Q: The target is the restriction system protein Mrr-like N-terminal domain-containing protein from Bacillus.

Target sequence: MTCRQKFKKGMLPPASKFRLEILTLLKERGNEGALIRELYPEIANNLNLSYEQREILVNSKAELRYHNFSRSACTTLAKKGLVRGKEEIEDKSRANRWFISKKGINYLNQIK

Starting nanobody, numbered sequentially along the chain: EVQLVESGGGLVQPGGSLRLSCAASGFDFDYYAMSWVRQAPGKGLEWVATIYAGGRRTDYVDSVKGRFTISRDNAKKSLYLQMNSLRAEDTAVYYCAKDEYPGRKFDYRGQGTLVTVSS

In silico complex, binder last:
Amino acid sequence: MTCRQKFKKGMLPPASKFRLEILTLLKERGNEGALIRELYPEIANNLNLSYEQREILVNSKAELRYHNFSRSACTTLAKKGLVRGKEEIEDKSRANRWFISKKGINYLNQIK
Amino acid sequence: EVQLVESGGGLVQPGGSLRLSCAASGFDFDYYAMSWVRQAPGKGLEWVATIYAGGRRTDYVDSVKGRFTISRDNAKKSLYLQMNSLRAEDTAVYYCAKDEYPGRKFDYRGQGTLVTVSS
């Protein structure tokens, strides 16, 4: 019998943990900011993602699911005013370089 | 306005150690990466080391790796360079610099502190 399981909520840490980790990494970077792809290894390591969790793909199989979660977390953080994105062209593709905002720094200081 | 004041230079024999300090004011120190750059007699500026705003990530020019340690104290608005196993080639004026991304332009630096490594 073959049973294909879809990705289910709970196979990866909750989105709030991704958001907190990304804020923490961007605070380290300060004015340097980061492209999200520069943060993927540290996100996976610091959230203690298992080998299996790091291999989960989005349904289209176009990318790793935890990469997708990380990008979605950046969008949510931006809507909350905790980070700011600046579009950057790198190797003929466009991506946001993300920067922590003053509000984001204050948020991290409050929740210690 | 940005102010950076270096100290701790001096005359030291080869193999010796020095610790440089830099006091910063006039900007949000803990939001900026900071660098040490140096200028040997008759030479241009050479980047030495950078420390990221949070203080955990560092980068060094190959010639000083394993000998120099950059650090910062964001509460004291201070930048440091611990220099061990000094060599004659390390003789230079050392500058503390506010590292502005992109481009690593060192337009904001102090007056410098002289390090002389000589027998």
């Amino acid at each position: 019998m073959t049973c294909r399981q879809k990705f289910k909520k709970g196979m990866l840490p909750p989105a709030s943990k991704f958001r907190l980790e990304i804020l923490t990494l961007l605070k380290e970077r300060g004015n340097e900011g980061a492209l999200i792809r520069e943060l993927y290894p540290e996100i996976a390591n610091n959230l203690n993602l298992s080998y299996e969790q790091r291999e989960i793909l989005v349904n289209s199989k176009a990318e790793l699911r935890y990469h997708n979660f990380s990008r979605s977390a950046c969008t949510t953080l931006a809507k909350k005013g905790l980070v700011r994105g600046k579009e950057e062209i790198e190797d003929k593709s466009r991506a946001n370089r993300w920067f922590i905002s003053k509000k984001g720094i204050n948020y991290l200081n409050q929740i210690k | 306005e940005v102010q950076l004041v270096e100290s701790g230079g001096g005359l030291v024999q080869p193999g010796g150690s020095l610790r440089l300090s830099c006091a910063a004011s006039g900007f949000d120190f803990d939001y900026y990466a900071m660098s040490w750059v140096r200028q040997a007699p008759g030479k241009g500026l050479e980047w030495v080391a950078t420390i990221y705003a949070g203080g955990r990530r560092t980068d060094y020019v190959d010639s000083v790796k394993g000998r120099f340690t950059i650090s910062r104290d964001n509460a004291k608005k201070s930048l440091y360079l611990q220099m061990n196993s000094l060599r004659a080639e390390d003789t230079a004026v050392y500058y503390c610099a506010k590292d502005e991304y992109p481009g690593r332009k060192f337009d904001y630096r102090g007056q410098g502190t002289l390090v002389t490594v000589s027998s």

A: All structures and binding changes here are computational predictions, not experimental observations.

Q: The first mutant is Y31S+R56Q. In the binder's CDR1, Y31 rests against target G30 and N31, with a backbone hydrogen bond to N31. In CDR2, R56 meets target E28 through packing, a backbone hydrogen bond and a salt bridge. Is this an upgrade or a downgrade?

A: A large predicted downgrade, with no reliable binding pose. Losing the aromatic ring, the arginine or both could be responsible.

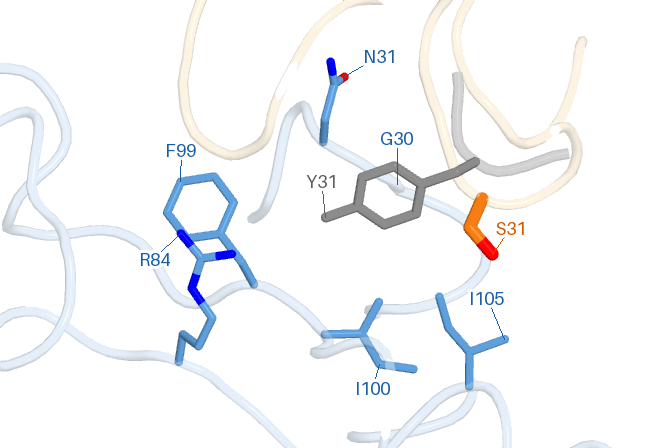
Y31S near target G30, N31 and I100, with the old side chain gray, the new one orange and the target's residues blue. In every panel, a dashed line is a polar contact in that particular model; the text goes by what most predictions agree on, which may be fewer bonds.

Q: Binder A53 and G54, in CDR2, both form backbone-to-backbone hydrogen bonds with target E28. Does A53N+G54Y make the binder stickier?

A: No, it is predicted to be far less sticky, and it finds no convincing placement. Larger side chains may keep this loop's backbone from approaching the target.

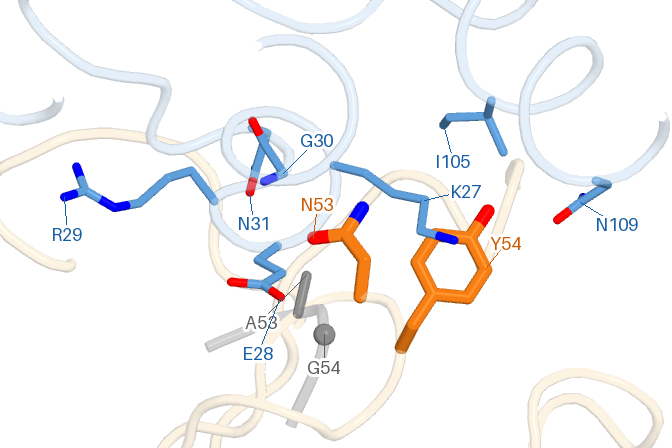
A53N+G54Y beside target K27, E28 and R29.

Q: With G54K alone, replacing the glycine whose backbone bonds to target E28, is binding tightened or loosened?

A: Greatly loosened, by the look of the prediction, which offers no dependable pose. Lysine might seem a good partner for glutamate, but glycine's small size and backbone freedom probably matter more here.

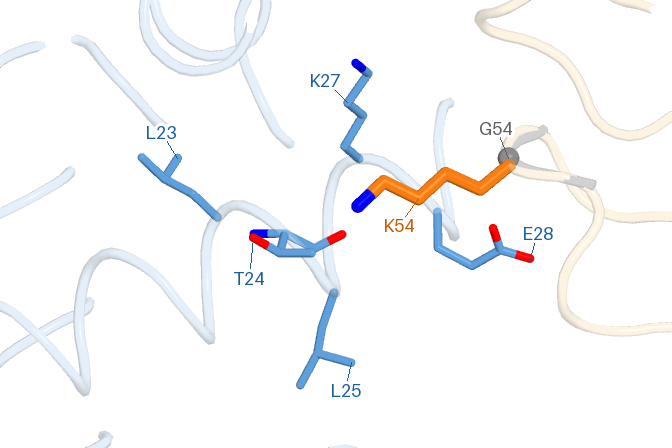
G54K laid onto the parent's pose, near target T24, K27 and E28.

Q: In CDR1, binder D28 forms a salt bridge with target K102, and binder Y32 leans on target N31. Is D28Y+Y32W a stronger binder?

A: Yes, it is predicted to be stronger, and it becomes the parent sequence. Y28 lies against target K102 and I105, while W32 keeps the contact with target N31. A ring covering lysine's hydrocarbon stem and an isoleucine may be worth more than an exposed salt bridge, though either mutation could supply the gain.

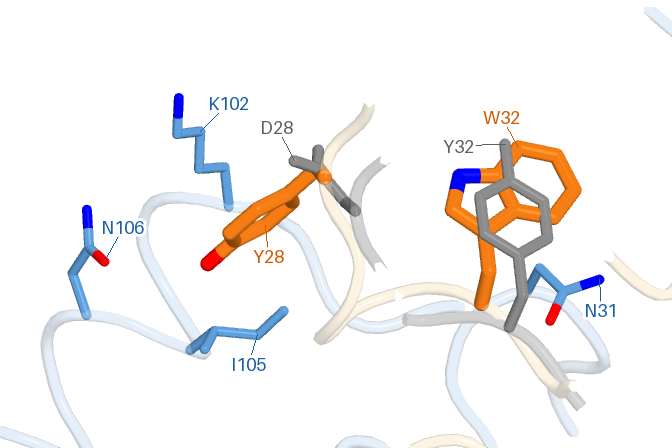
D28Y+Y32W with target N31, K102, I105 and N106.

Q: Binder Y31 now touches target G30, N31 and I100, and hydrogen-bonds to target R84 and the N31 backbone. Binder Y52, in CDR2, sits against target R29. Does Y31E+Y52H weaken the interaction?

A: Yes, the modelled interaction weakens sharply, leaving no clear pose. Both tyrosines give way to smaller, more polar residues, so lost packing is a plausible cause.

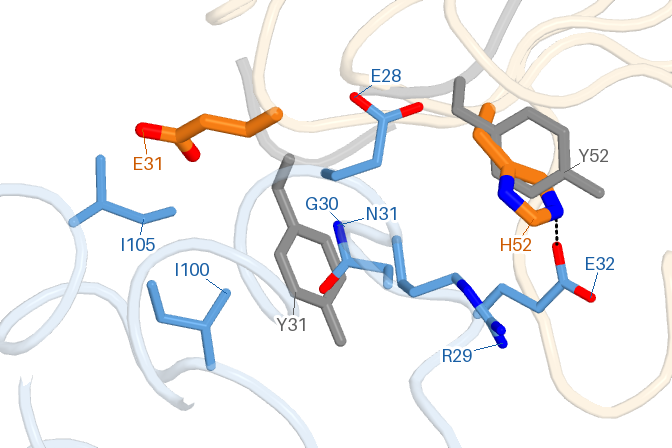
Y31E+Y52H near target R29, G30, N31 and I100.

Q: Y31A+G54K removes that same ring from target G30, N31 and I100, and replaces the glycine bonded to target E28. Verdict?

A: Highly detrimental in the prediction, with no trustworthy complex. G54K is already damaging alone, so this says little about the alanine.

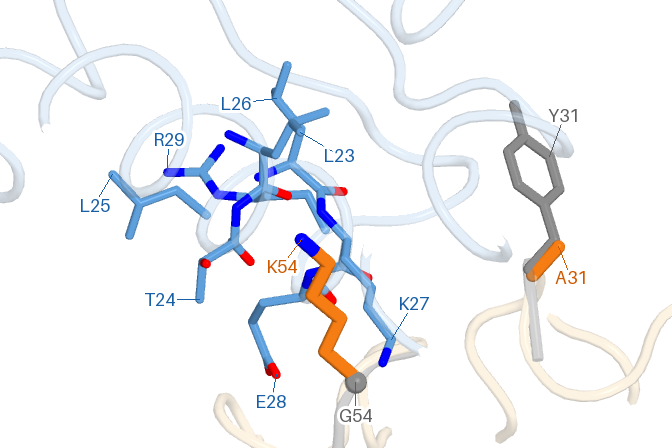
Y31A+G54K laid onto the parent's pose, with target T24, K27, E28 and R29.

Q: G54Q+E100Y changes the glycine bonded to target E28, along with a CDR3 glutamate that only grazes target N31. Upgrade or downgrade?

A: A computed downgrade. Q54 rests on target E28, and Y100 remains marginal. Binder R57 gains a salt bridge to target E32, but binder A53, R56 and R57 lose their backbone hydrogen bonds to target E28. A side chain at 54 seems to disturb the whole loop's grip.

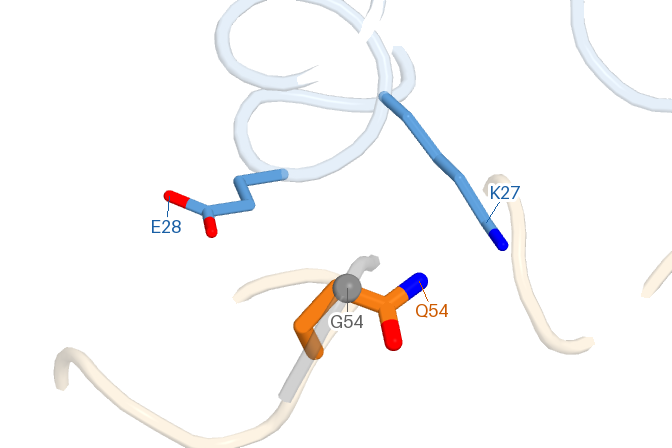
G54Q beside target K27 and E28.

Q: Binder R56 lies along target E28, making a salt bridge and a backbone hydrogen bond. Does R56W make the binder stickier?

A: No, less sticky, as modelled. The tryptophan settles against target R29 instead, and binder A53 and R57 also lose their backbone bonds to target E28. The ring's new packing apparently cannot repay those losses.

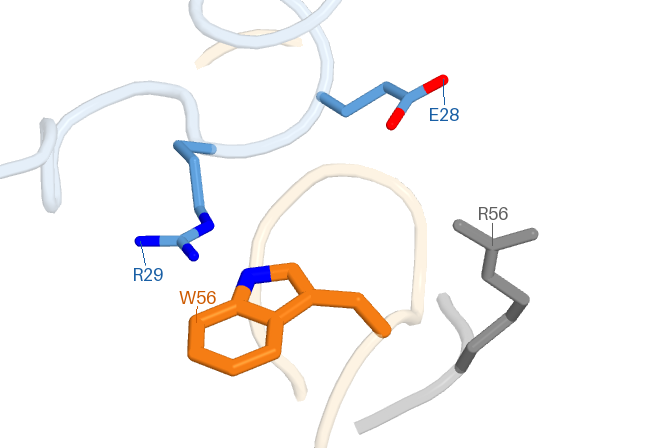
R56W near target E28 and R29, with the old binder laid onto the new pose.

Q: Binder Y31 contacts target G30, N31, R84 and I100, and its neighbour W32 touches target N31. With Y31L+W32T, is binding tightened or loosened?

A: Much loosened, according to the prediction, and no pose is credible. This patch may need broad aromatic surfaces, and leucine also lacks the hydroxyl to bond with target R84. The two effects cannot be separated.

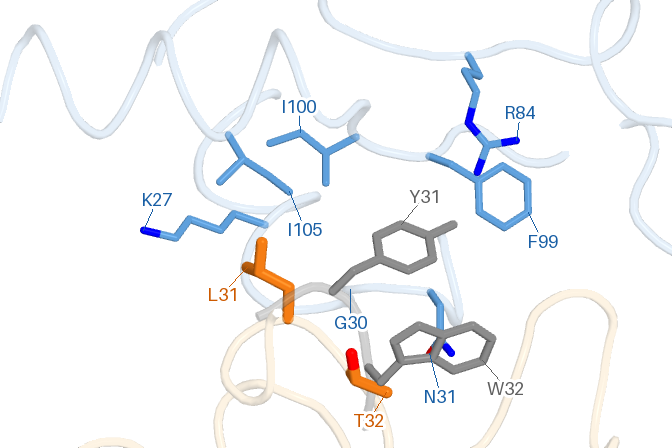
Y31L+W32T near target G30, N31, R84 and I100.

Q: In CDR3, binder P102 sits against target R94. Is P102E a stronger binder?

A: No, it is expected to be weaker. Despite its opposite charge, the glutamate makes no lasting contact with that arginine or any other target residue. Proline probably contributes both packing and loop rigidity.

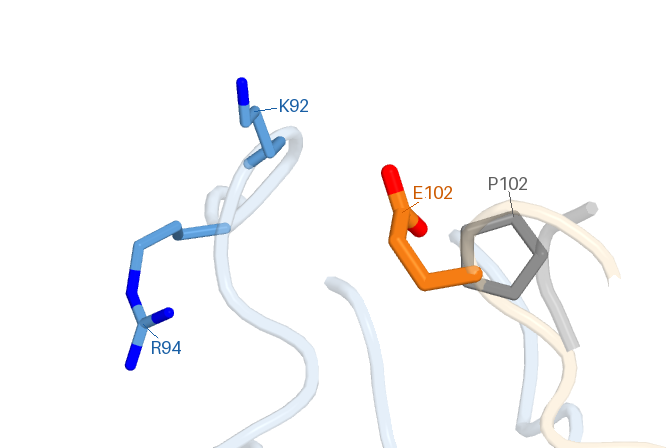
P102E with target K92 and R94.

Q: Binder Y52 leans on target R29, and binder A53 bonds backbone to backbone with target E28. Does Y52R+A53Y weaken the interaction?

A: Yes, severely in the model, which cannot place the binder reliably. Arginine could be repelled by target R29, and tyrosine could crowd the loop at 53.

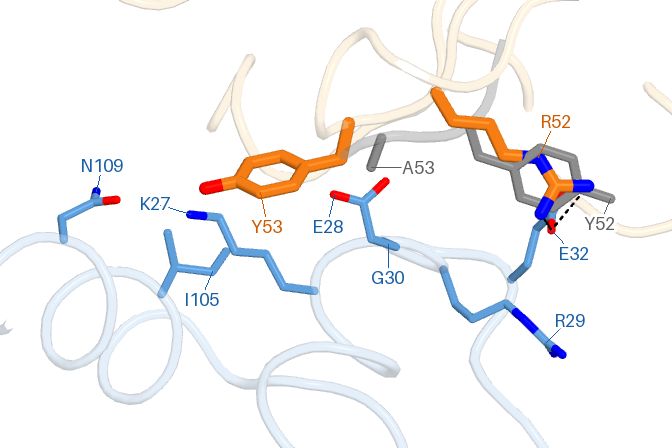
Y52R+A53Y near target E28, R29 and E32.

Q: Binder Y28 covers target K102 and I105, while binder G55, in CDR2, just brushes target E28. Verdict on Y28A+G55K?

A: Strongly detrimental, as computed. A28 has no persistent contact, and K55 only skims target E28 and E42. Binder R57 gains a salt bridge to target E32, but target E28 loses its backbone bonds from binder A53 and R56, plus the R56 salt bridge. Both loops seem to suffer.

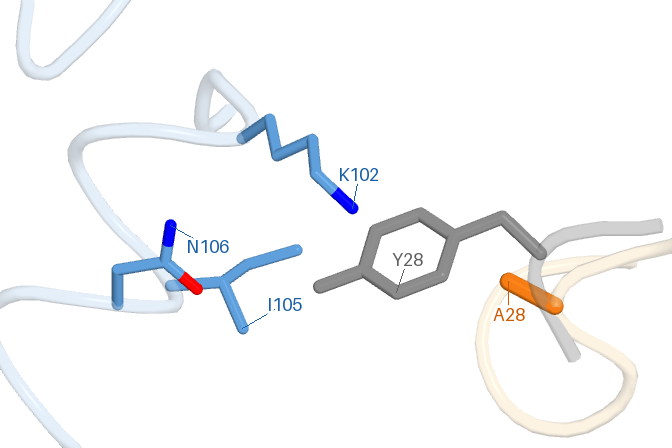
Y28A beside target K102, I105 and N106.

Q: Binder R57 touches target E28 and bonds to it through the backbone, forms a salt bridge with target E42, and sits near the like-charged target R29. In CDR3, binder D99 has a backbone hydrogen bond with target N31. Is R57T+D99N an upgrade or a downgrade?

A: A predicted upgrade, and the new parent sequence. T57 keeps the backbone bond and adds a hydrogen bond to target E28, while N99 keeps the bond to target N31. Binder Y52 now reaches target E28 and binder Y101 bonds to target E88, although the salt bridges from binder positions 56 and 57 are gone. Better hydrogen bonding and less repulsion from target R29 may explain the gain, but neither mutation is tested alone.

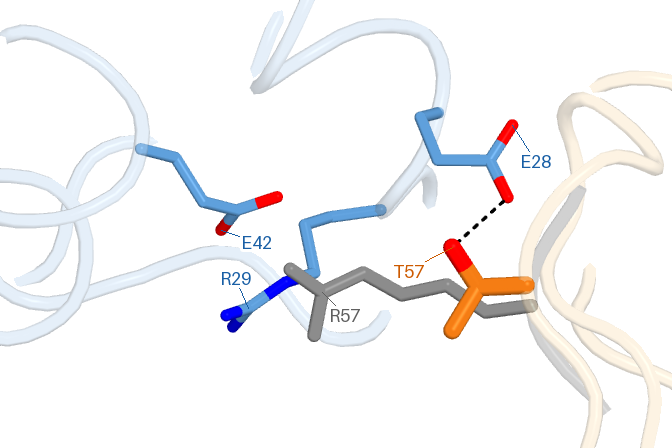
R57T with target E28, R29 and E42.

Q: Y28F+A53V alters the ring lying on target K102 and I105, and the alanine whose backbone bonds to target E28. Does it make the binder stickier?

A: No, far less sticky in the prediction, with no settled pose. Phenylalanine preserves the ring, so branched valine in a close-fitting loop is the likelier culprit, though the missing hydroxyl could matter too.

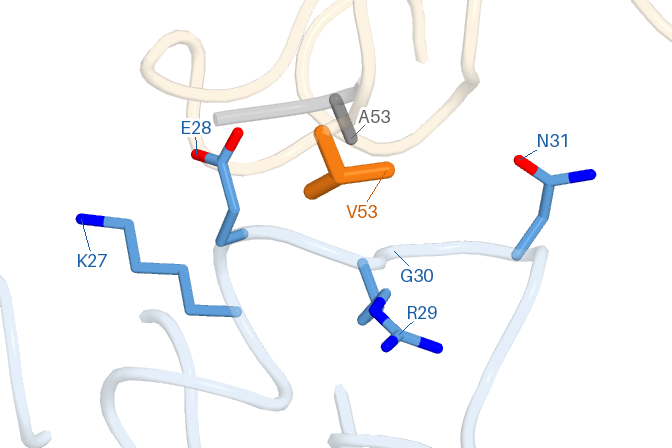
A53V laid onto the parent's pose, near target K27, E28 and R29.

Q: Binder Y52 now contacts target E28, R29 and E32, and binder G54 retains its backbone bond to target E28. With Y52H+G54Y, is binding tightened or loosened?

A: Loosened a great deal, by the look of the model. H52 touches and hydrogen-bonds to target E32, and Y54 rests on target E28, but the binder shifts. Its Y28 leaves target K102, and its A53 and G55 lose their backbone bonds to target E28. This fits the idea that bulk at 54 displaces the loop, although histidine may contribute.

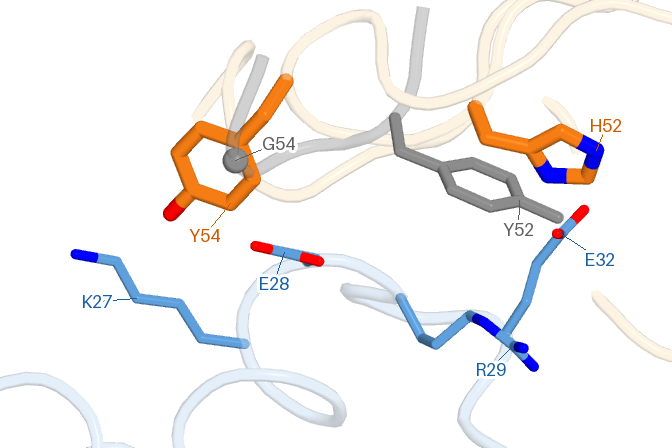
Y52H+G54Y with target K27, E28, R29 and E32.

Q: Binder G55 has a backbone hydrogen bond to target E28. In CDR3, binder Y101 lies against target E32 and R97 and hydrogen-bonds to target E88 and R97. Is G55H+Y101N a stronger binder?

A: No, it is computed to be much weaker and has no well-defined pose. Crowding in CDR2, lost aromatic contact in CDR3 or both could account for that.

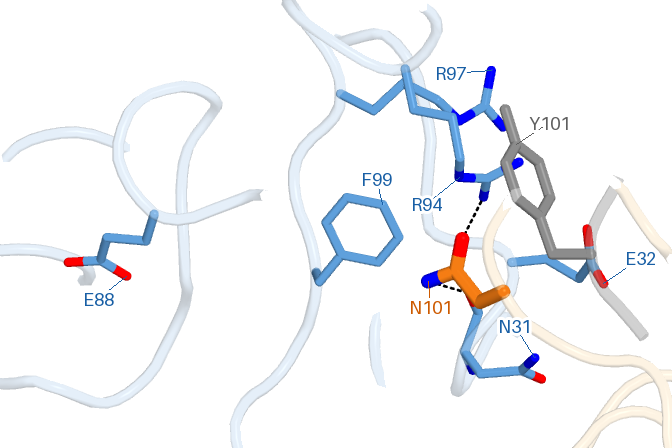
Y101N near target E32, E88, R94 and R97.

Q: Y52L replaces only the ring that contacts target E28, R29 and E32. Does it weaken the interaction?

A: No, the predicted interaction tightens, and this becomes the parent sequence. Leucine touches the same residues. Binder Y101 gains packing against target R94 while losing its hydrogen bonds to target E88 and R97. A compact hydrophobic side chain may fit the stems of the charged residues around position 52 better, though the contacts alone do not explain the gain.

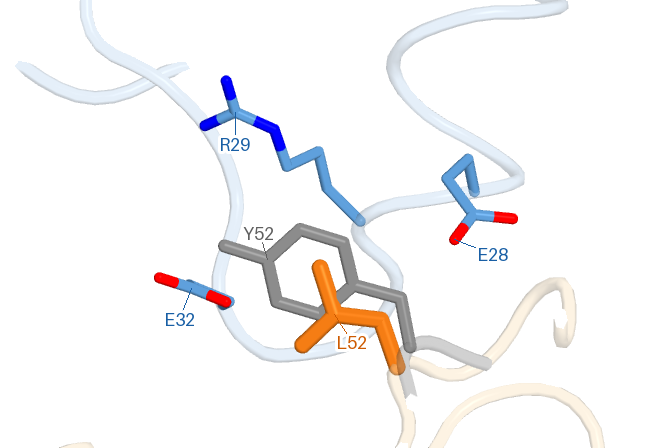
Y52L beside target E28, R29 and E32.

Q: Binder L52 sits among target E28, R29 and E32. Verdict on L52E?

A: Very detrimental, as predicted, with no reliable placement. Glutamate removes a hydrophobic contact and brings negative charge near the target's glutamates, which probably outweighs any attraction to target R29.

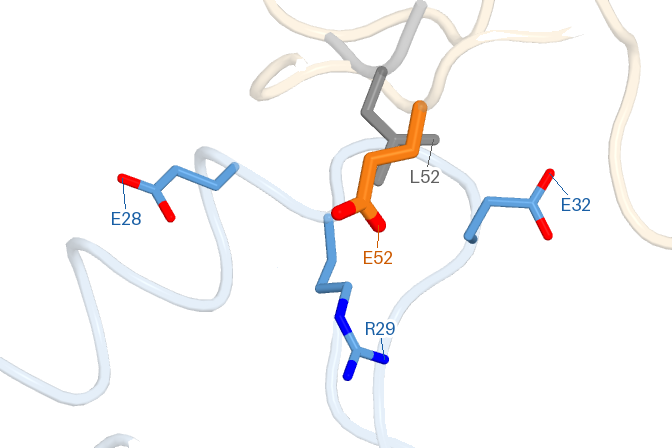
L52E beside target E28, R29 and E32.

Q: Which design comes out best overall?

A: The one carrying D28Y+Y32W+Y52L+R57T+D99N. It is predicted to bind far better than the starting nanobody, with moderate confidence in the modelled interface.

Its sequence: EVQLVESGGGLVQPGGSLRLSCAASGFYFDYWAMSWVRQAPGKGLEWVATILAGGRTTDYVDSVKGRFTISRDNAKKSLYLQMNSLRAEDTAVYYCAKNEYPGRKFDYRGQGTLVTVSS

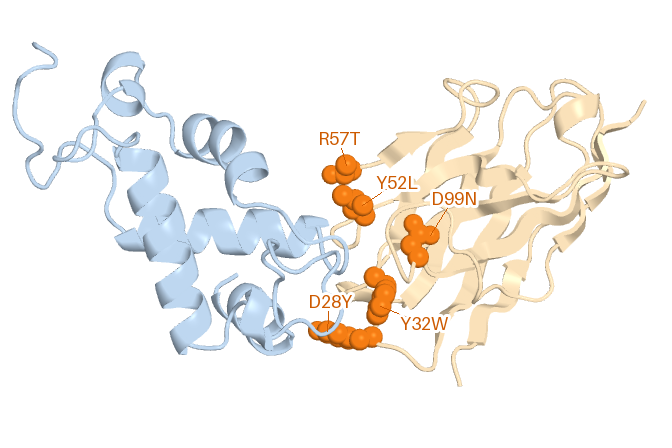
The whole final complex, with the target pale blue, the binder pale orange and the side chains that differ from the start as orange spheres.

Q: What does this target want from a binder?

A: The predictions favor a CDR2 whose backbone, from 53 through 57, hydrogen-bonds to target E28. That goes with small residues at binder A53, G54 and G55, arginine over tryptophan at 56, and a short polar threonine at 57. Beside them, position 52 does best with hydrophobic leucine against target E28, R29 and E32.

Target N31 is the other anchor, held through backbone hydrogen bonds by binder Y31, A33 and N99. The favored CDR1 is aromatic: Y28 over target K102 and I105, Y31 against target G30, N31, I100 and I105 and bonded to target R84, and W32 on target N31. The evidence for these rings, as for binder T57, N99 and Y101, comes from paired mutations. In CDR3, the predictions support keeping Y101 and P102 near target R94.

They argue against enlarging binder positions 53 to 55, stripping the CDR1 rings or putting a charge at 52. They also discourage adding a charge simply because an opposite one lies nearby, since backbone fit and packing appear to count for more here than salt bridges.